User: The target is a bacterial putative acyl-CoA thioester hydrolase.

Target sequence: MENAKTVKQSQVETRDIVHPSDVNAYNFVFGGHLTSLLDKAACIAACTHSRRKVTTVSIDNVRFFKPATVGTILTIKASVNRAFNTSMEIGVKVLGIDPQVSWQPQIICHAYMTFVALDENGRPTPIPSIIPETEDEIRRYEEAGIRREAKKKLATALENK

Starting minibinder: SDVDDLSPEEKAELEKEQSKVVKKQLDEIEKEAGKDSKKIYKLLDKAKKEFVKVFPSKRSEDAFNQLVYKVADQ

The two are predicted to dock like this:
């Protein structure tokens, strides 16, 4: 049996900068590049929580809010919202500061990502539960349950057609 | 108009129309702003407001934000 862990124990923060090679023809960051940054940070949070190899099951509810141009300083934040026996939902977001425009951080994008922890044989393995401590962590924990139930209902509805 | 009243086929056609508008807006912004970050942000904000006028809905601002990335990645 694995002990429960806090949300704080899973937290990841990385920094990056939008490079000329990271932008589309319109001179702002590729959505695909942002998705890669989200996946990498979320993978690290999932590995940190489970102490296992992990694999991405799904990328859910990707929302974009604002473009980010060359030279924008990116902050990528990830943490585990909730663990579900062998899987976990990670909340991940990207914040941007464009020094030529404003030092006020702006949200660039946000997503929920589901990972499964794997044992030495590549099979799903149990992971520690999450202990939410703050009001925001409790809300994210509860909302992750709602998202999981909604996905299950949709999958069941589609199979029974 | 309420987008939630549309069939799946009608929603897909609406997205195609919206994508064409966003593509033209992005092409115009690229020609006018080039790599100038301040101009890019200013013209994108203006384009969003025009898009919401063309497609009046509570969801149109969010649709623009998503389509900007989707269209630009193509």
């Amino acid at each position: 049996m694995e002990n429960a862990k806090t949300v704080k124990q899973s937290q990841v923060e990385t920094r990056d900068i939008v490079h000329p090679s990271d932008v589309n023809a319109y001179n702002f960051v590729f959505g695909g590049h942002l998705t890669s940054l989200l996946d990498k940070a979320a993978c690290i949070a999932a590995c940190t929580h489970s102490r296992r190899k992990v694999t991405t099951v799904s990328i859910d509810n990707v929302r974009f809010f604002k473009p980010a141009t060359v030279g924008t300083i990116l902050t990528i934040k990830a943490s585990v919202n909730r663990a579900f026996n062998t899987s976990m939902e990670i909340g991940v977001k990207v914040l941007g500061i464009d020094p030529q425009v404003s030092w006020q951080p702006q949200i660039i994008c946000h997503a929920y990502m589901t990972f499964v922890a794997l044992d030495e044989n590549g099979r799903p393995t149990p992971i520690p539960s999450i202990i939410p401590e703050t009001e925001d962590e409790i809300r994210r924990y509860e909302e992750a349950g709602i998202r999981r139930e909604a996905k299950k209902k949709l999958a069941t509805a589609l199979e029974n057609k | 108009s309420d987008v939630d009243d549309l069939s799946p086929e009608e929603k897909a056609e609406l997205e195609k129309e919206q994508s064409k508008v966003v593509k033209k807006q992005l092409d115009e912004i690229e020609k006018e702003a080039g790599k100038d970050s301040k101009k890019i942000y200013k013209l994108l904000d203006k384009a969003k407001k025009e898009f919401v006028k063309v497609f009046p809905s509570k969801r149109s601002e969010d649709a623009f934000n998503q389509l900007v990335y989707k269209v630009a990645d193509q």

All structures and binding outcomes here are computer predictions, not measurements.

Can I40Y be regarded as beneficial for engaging the target?

Advisor: No, it is predicted to be inconsequential, so the starting design remains the reference, the best so far. In binder helix 2, Ile40 rests against target Thr69, whereas tyrosine hydrogen-bonds to the backbone of target Tyr26. Other contacts come and go, and the exchanges appear to cancel.

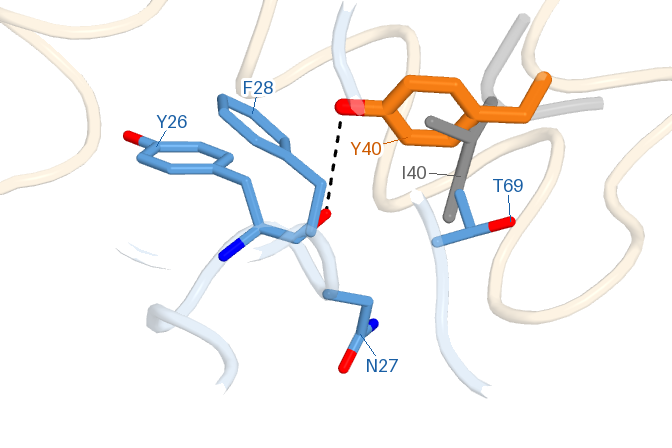
I40Y, with the old side chain in gray, the new one in orange, and target Tyr26, Asn27, Phe28 and Thr69 in blue. Each close-up shows one of several predicted models, with close polar atoms joined by dashes; the description keeps to bonds found in a majority of the models.

User: Indicate whether S37A raises, lowers or preserves binding.

Advisor: It preserves predicted binding, and the reference stays. Alanine in helix 2 still touches target Thr69 but cannot make serine's hydrogen bond to it, and binder Tyr41 loses its packing against target Asp98. The serine hydroxyl seems dispensable.

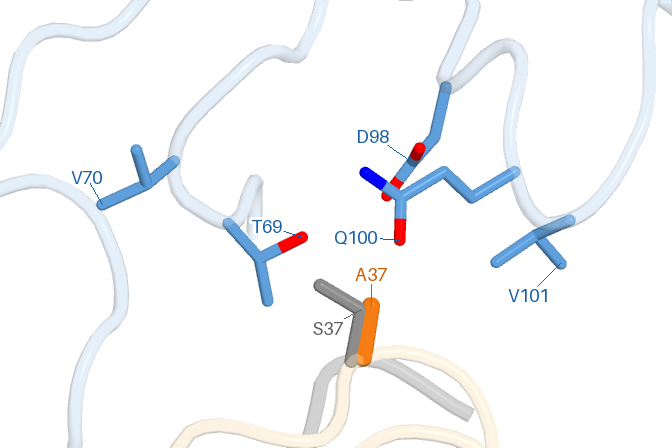
S37A with target Thr69, Val70, Asp98, Gln100 and Val101.

User: Does L26T undermine what the reference already does well?

Advisor: Yes, it severely undermines predicted binding. Leu26 in binder helix 1 lies against target Tyr26, and the mutant cannot be placed reliably on the target. Threonine is shorter, more polar and less suited to a helix, so it may cover that ring poorly.

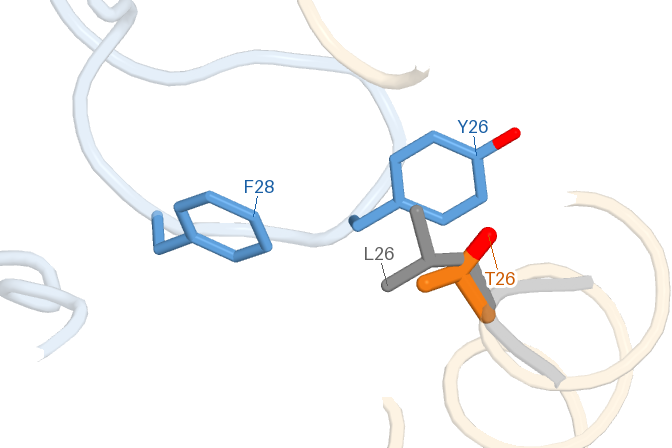
L26T with target Tyr26 and Phe28.

User: Can D73H be considered beneficial?

Advisor: No, it is predicted to be detrimental. Asp73, near the end of binder helix 3, touches target Phe30 and hydrogen-bonds to the backbone of target Gly31 and Gly32. Histidine keeps the packing but loses those bonds, while contacts shift elsewhere. A carboxylate probably suits the glycines' backbone NH groups better.

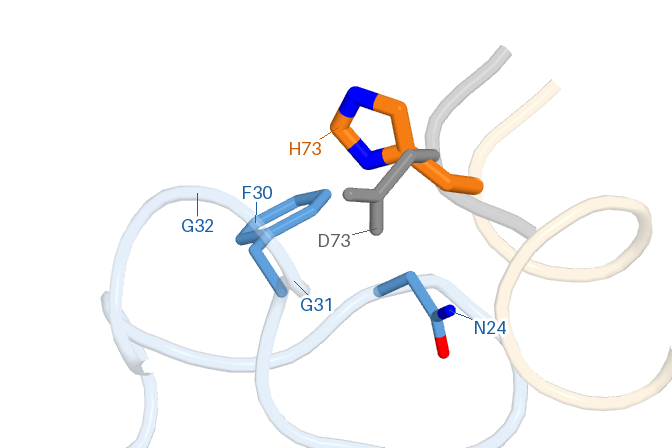
D73H with target Asn24, Phe30, Gly31 and Gly32.

User: Does A72G raise, lower or preserve binding?

Advisor: It raises predicted binding, and this mutant becomes the reference. Ala72 in binder helix 3 sits against target Tyr26 and Phe28. Glycine instead makes a backbone hydrogen bond to target Asn24, and binder Tyr69 gains contact with target Val29. Glycine usually costs helix stability, but removing the methyl group may let this helix settle closer to the target loop.

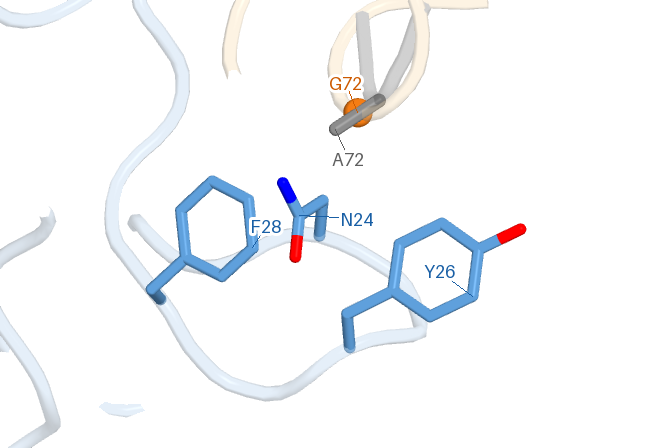
A72G with target Asn24, Tyr26 and Phe28.

User: Does V68M undermine the strengths of this new reference?

Advisor: No, it is predicted to build on them, so the reference now carries V68M+A72G. Val68 in binder helix 3 contacts target Phe28, and methionine keeps that contact while reaching target Pro67. Its longer, flexible side chain plausibly bridges these nonpolar rings. Nearby, binder Ile40 gains contact with target Asn27, and binder Tyr41 shifts its packing from target Lys66 toward Pro67.

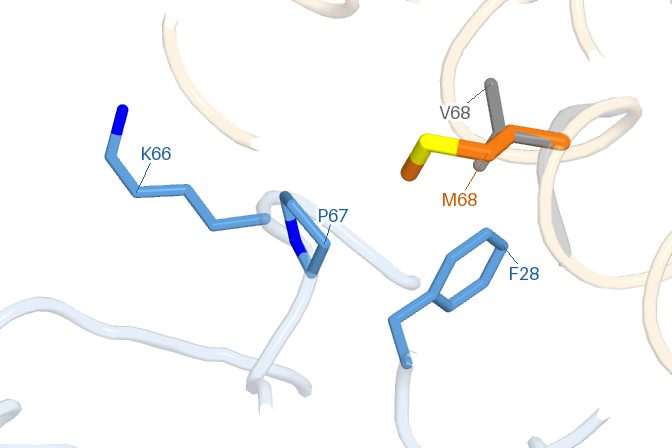
V68M with target Phe28, Lys66 and Pro67.

User: Is K35Y beneficial for engaging the target?

Advisor: No, it is inconsequential in the prediction and is not kept. Lys35, in the loop between binder helices 1 and 2, leans on target Asn27. Tyrosine does the same, and its ring finds no additional partner.

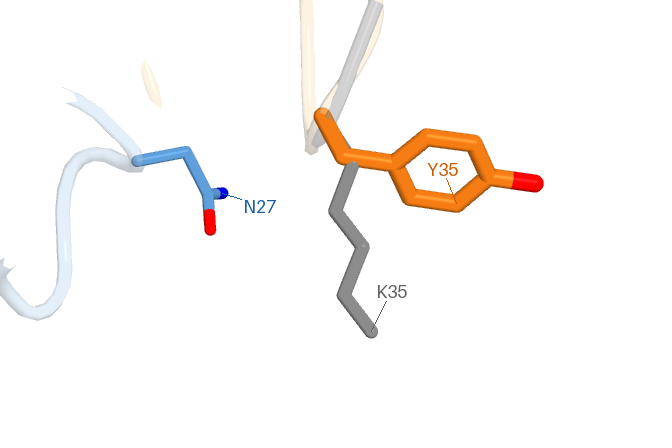
K35Y with target Asn27.

User: Indicate whether Q66F raises, lowers or preserves binding.

Advisor: It lowers computed binding. Gln66 in binder helix 3 lies along target Arg63 and Phe64 and hydrogen-bonds to the latter's backbone. Phenylalanine cannot form that bond and finds no lasting contact. Binder Asn65 picks up target Phe64, but binder Gly72 loses its bond to target Asn24. The exposed backbone here seems to favor glutamine's polar amide.

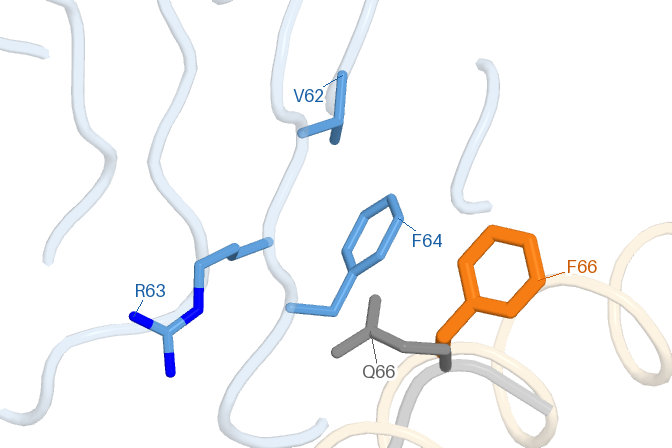
Q66F with target Val62, Arg63 and Phe64.

User: Does I29L undermine what the reference does well?

Advisor: Yes, predicted binding falls sharply, and no dependable bound arrangement emerges. Ile29 in binder helix 1 has no consistent contact with the target, so the contacts do not explain this. The altered branching might disturb the binder's own packing.

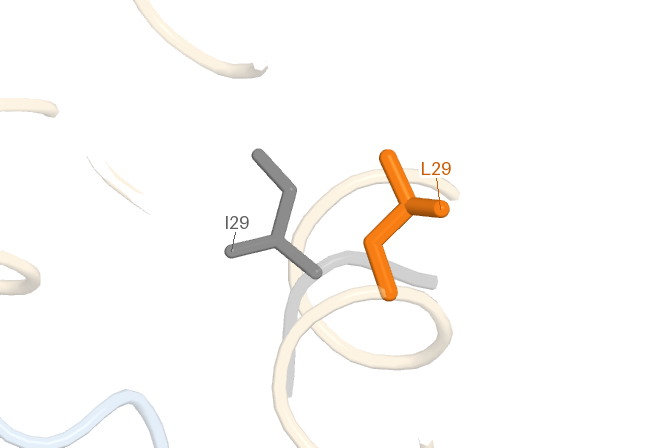
I29L, with the mutant superimposed on the reference's pose and no target residue near enough to draw.

User: Can V71Y be regarded as beneficial?

Advisor: No, it is predicted to be highly detrimental. Val71 in binder helix 3 only grazes target Tyr26, and with tyrosine the binder's placement becomes uncertain. There may be too little room for a large ring.

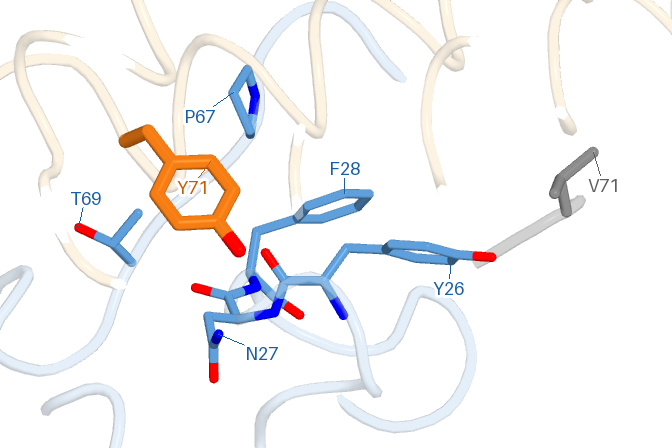
V71Y superimposed on the reference's pose, with target Tyr26, Asn27, Phe28, Pro67 and Thr69.

User: Does L26Y raise, lower or preserve binding?

Advisor: It greatly lowers predicted binding. The binder's new tyrosine keeps leucine's contact with target Tyr26 and adds target Phe28. Other contacts appear too, although binder Asp73 loses its packing against target Gly31. These changes do not readily explain so large a drop. Since threonine also fares badly, leucine's particular size and shape may matter.

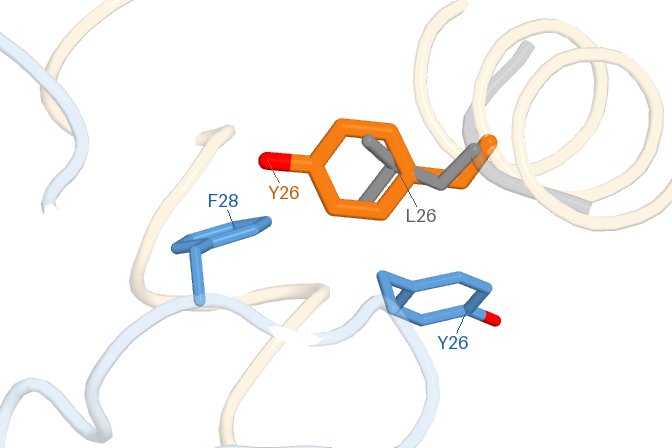
Binder substitution L26Y with target Tyr26 and Phe28.

User: Does G72L undermine the reference's strengths?

Advisor: Yes, it is predicted to undermine them badly. Binder Gly72 bonds through its backbone to target Asn24, while the leucine mutant has no trustworthy docked position. Glycine outperforms both alanine and leucine, suggesting that a side chain here obstructs close approach.

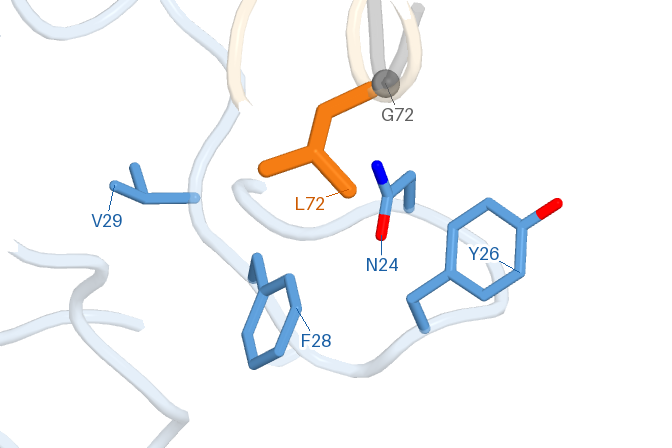
G72L with target Asn24, Tyr26, Phe28 and Val29.

User: Can Y41E be counted as beneficial?

Advisor: No, its computed effect is detrimental. Tyr41 in binder helix 2 nestles among target Pro67, Thr69, Asp98 and Val101, and hydrogen-bonds to target Thr69, Thr72 and Asp98. Glutamate retains only a bond to Thr69 and puts a negative charge near Asp98. Lost packing and repulsion probably both contribute.

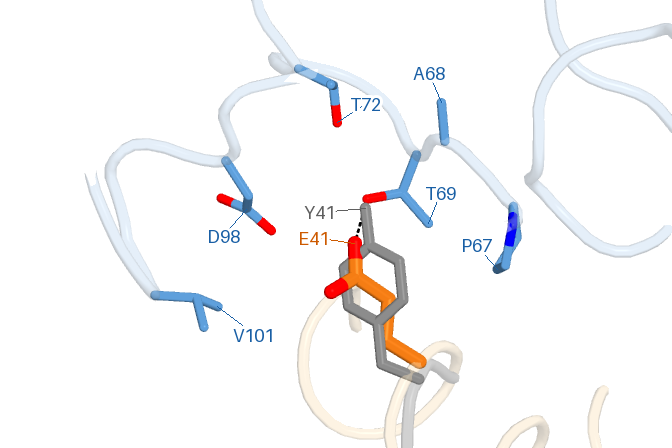
Y41E with target Pro67, Thr69, Thr72, Asp98 and Val101.

User: Indicate whether K35N raises, lowers or preserves binding.

Advisor: It lowers modelled binding. Asparagine in the binder loop touches target Asn27 as lysine does, but binder Ile40 loses its contact with that residue. Because tyrosine is tolerated, loss of charge is an unlikely cause. Asparagine may instead alter the loop's shape.

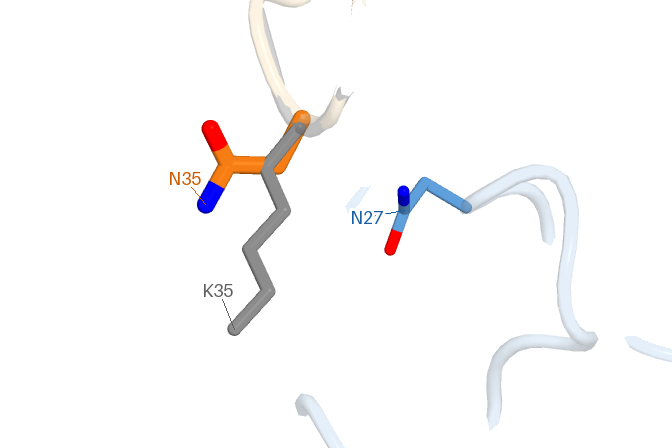
K35N with target Asn27.

User: Does D73N undermine what the reference does well?

Advisor: Yes, it heavily undermines predicted binding. Asparagine is about aspartate's size, yet it loses the backbone bonds to target Gly31 and Gly32 and merely brushes target Asn24, Phe30 and Gly31. Among other shifts, binder Tyr41 loses hydrogen bonds to target Thr69 and Asp98. The charged carboxylate, rather than shape alone, seems to anchor this end of helix 3.

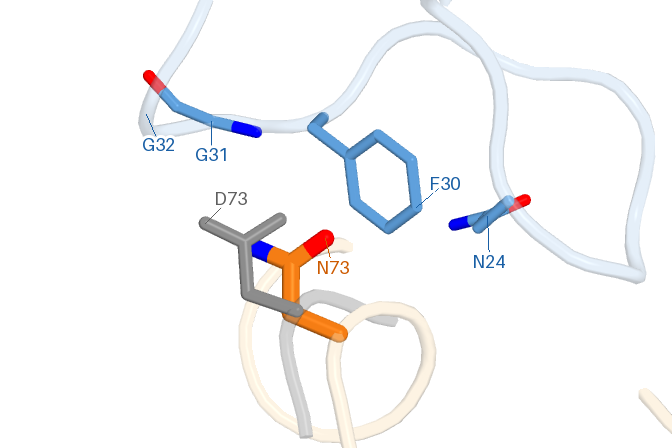
D73N with target Asn24, Phe30, Gly31 and Gly32.

User: Is K23Y beneficial for engaging the target?

Advisor: No, it is expected to be inconsequential, and the reference stays. Lys23 in binder helix 1 only skims target Tyr26, as does its replacement. The position appears too peripheral for this substitution to matter.

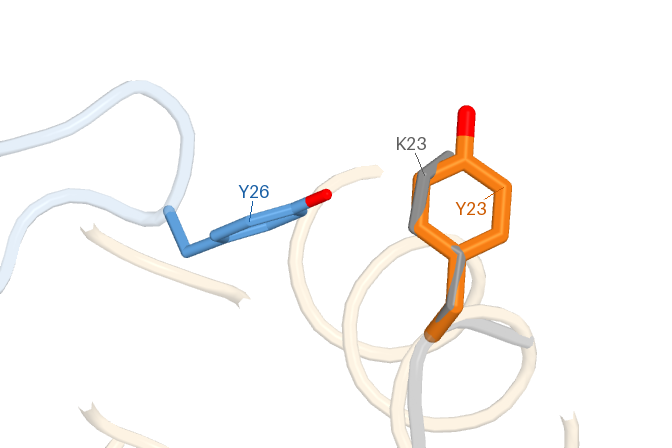
K23Y with target Tyr26.

User: Does D73Y raise, lower or preserve binding?

Advisor: It lowers predicted binding by a wide margin. Tyrosine keeps contact with target Phe30 and a backbone bond to target Gly31, but loses aspartate's bond to target Gly32. Binder Ser37 and Ile40 also stop packing against target Thr69, and binder Gly34 loses its bond to target Asn27. Like histidine and asparagine, tyrosine apparently cannot replace a compact carboxylate.

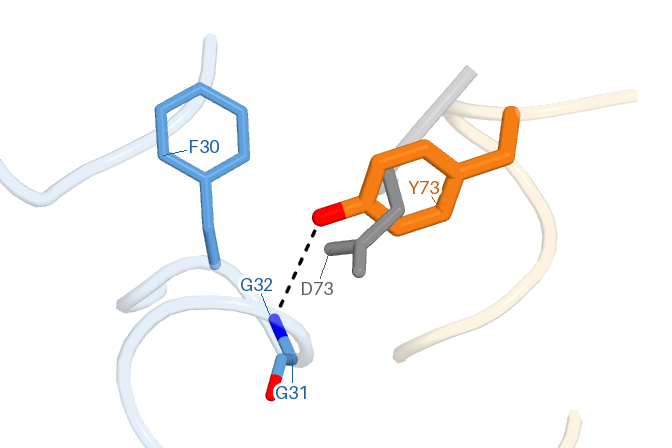
D73Y with target Phe30, Gly31 and Gly32.

User: Which design is best overall?

Advisor: The V68M+A72G mutant, which is predicted to bind far better than the start and has a confidently modelled interface.

Final sequence: SDVDDLSPEEKAELEKEQSKVVKKQLDEIEKEAGKDSKKIYKLLDKAKKEFVKVFPSKRSEDAFNQLMYKVGDQ

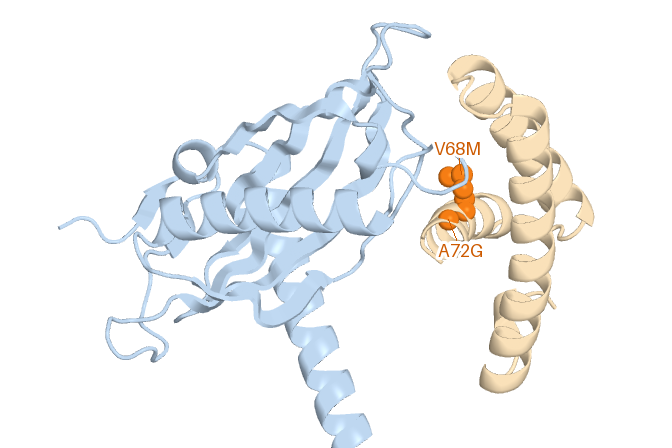
The final complex, with the target in pale blue, the binder in pale orange and the V68M+A72G substitutions as orange spheres.

User: What does this target want from a binder?

Advisor: The predictions favor nonpolar packing on the target's loops, combined with hydrogen bonds to their backbone. In binder helix 3, that means aspartate at 73 for target Gly31 and Gly32, glycine at 72 near target Asn24, methionine at 68 across target Phe28 and Pro67, and glutamine at 66 for target Phe64. Binder Tyr69 packs extensively and binder Asp62 forms a salt bridge with target Arg63, though no mutant tests either.

Elsewhere on the binder, they favor leucine at 26 against target Tyr26, tyrosine at 41 beside target Thr69 and Asp98, and isoleucine at 29. Binder positions 23, 37 and 40 tolerate the substitutions tried, and 35 accepts tyrosine but not asparagine. The predictions argue against bulk at 71 or 72, phenylalanine at 66, a negative charge at 41, and giving up the carboxylate at 73.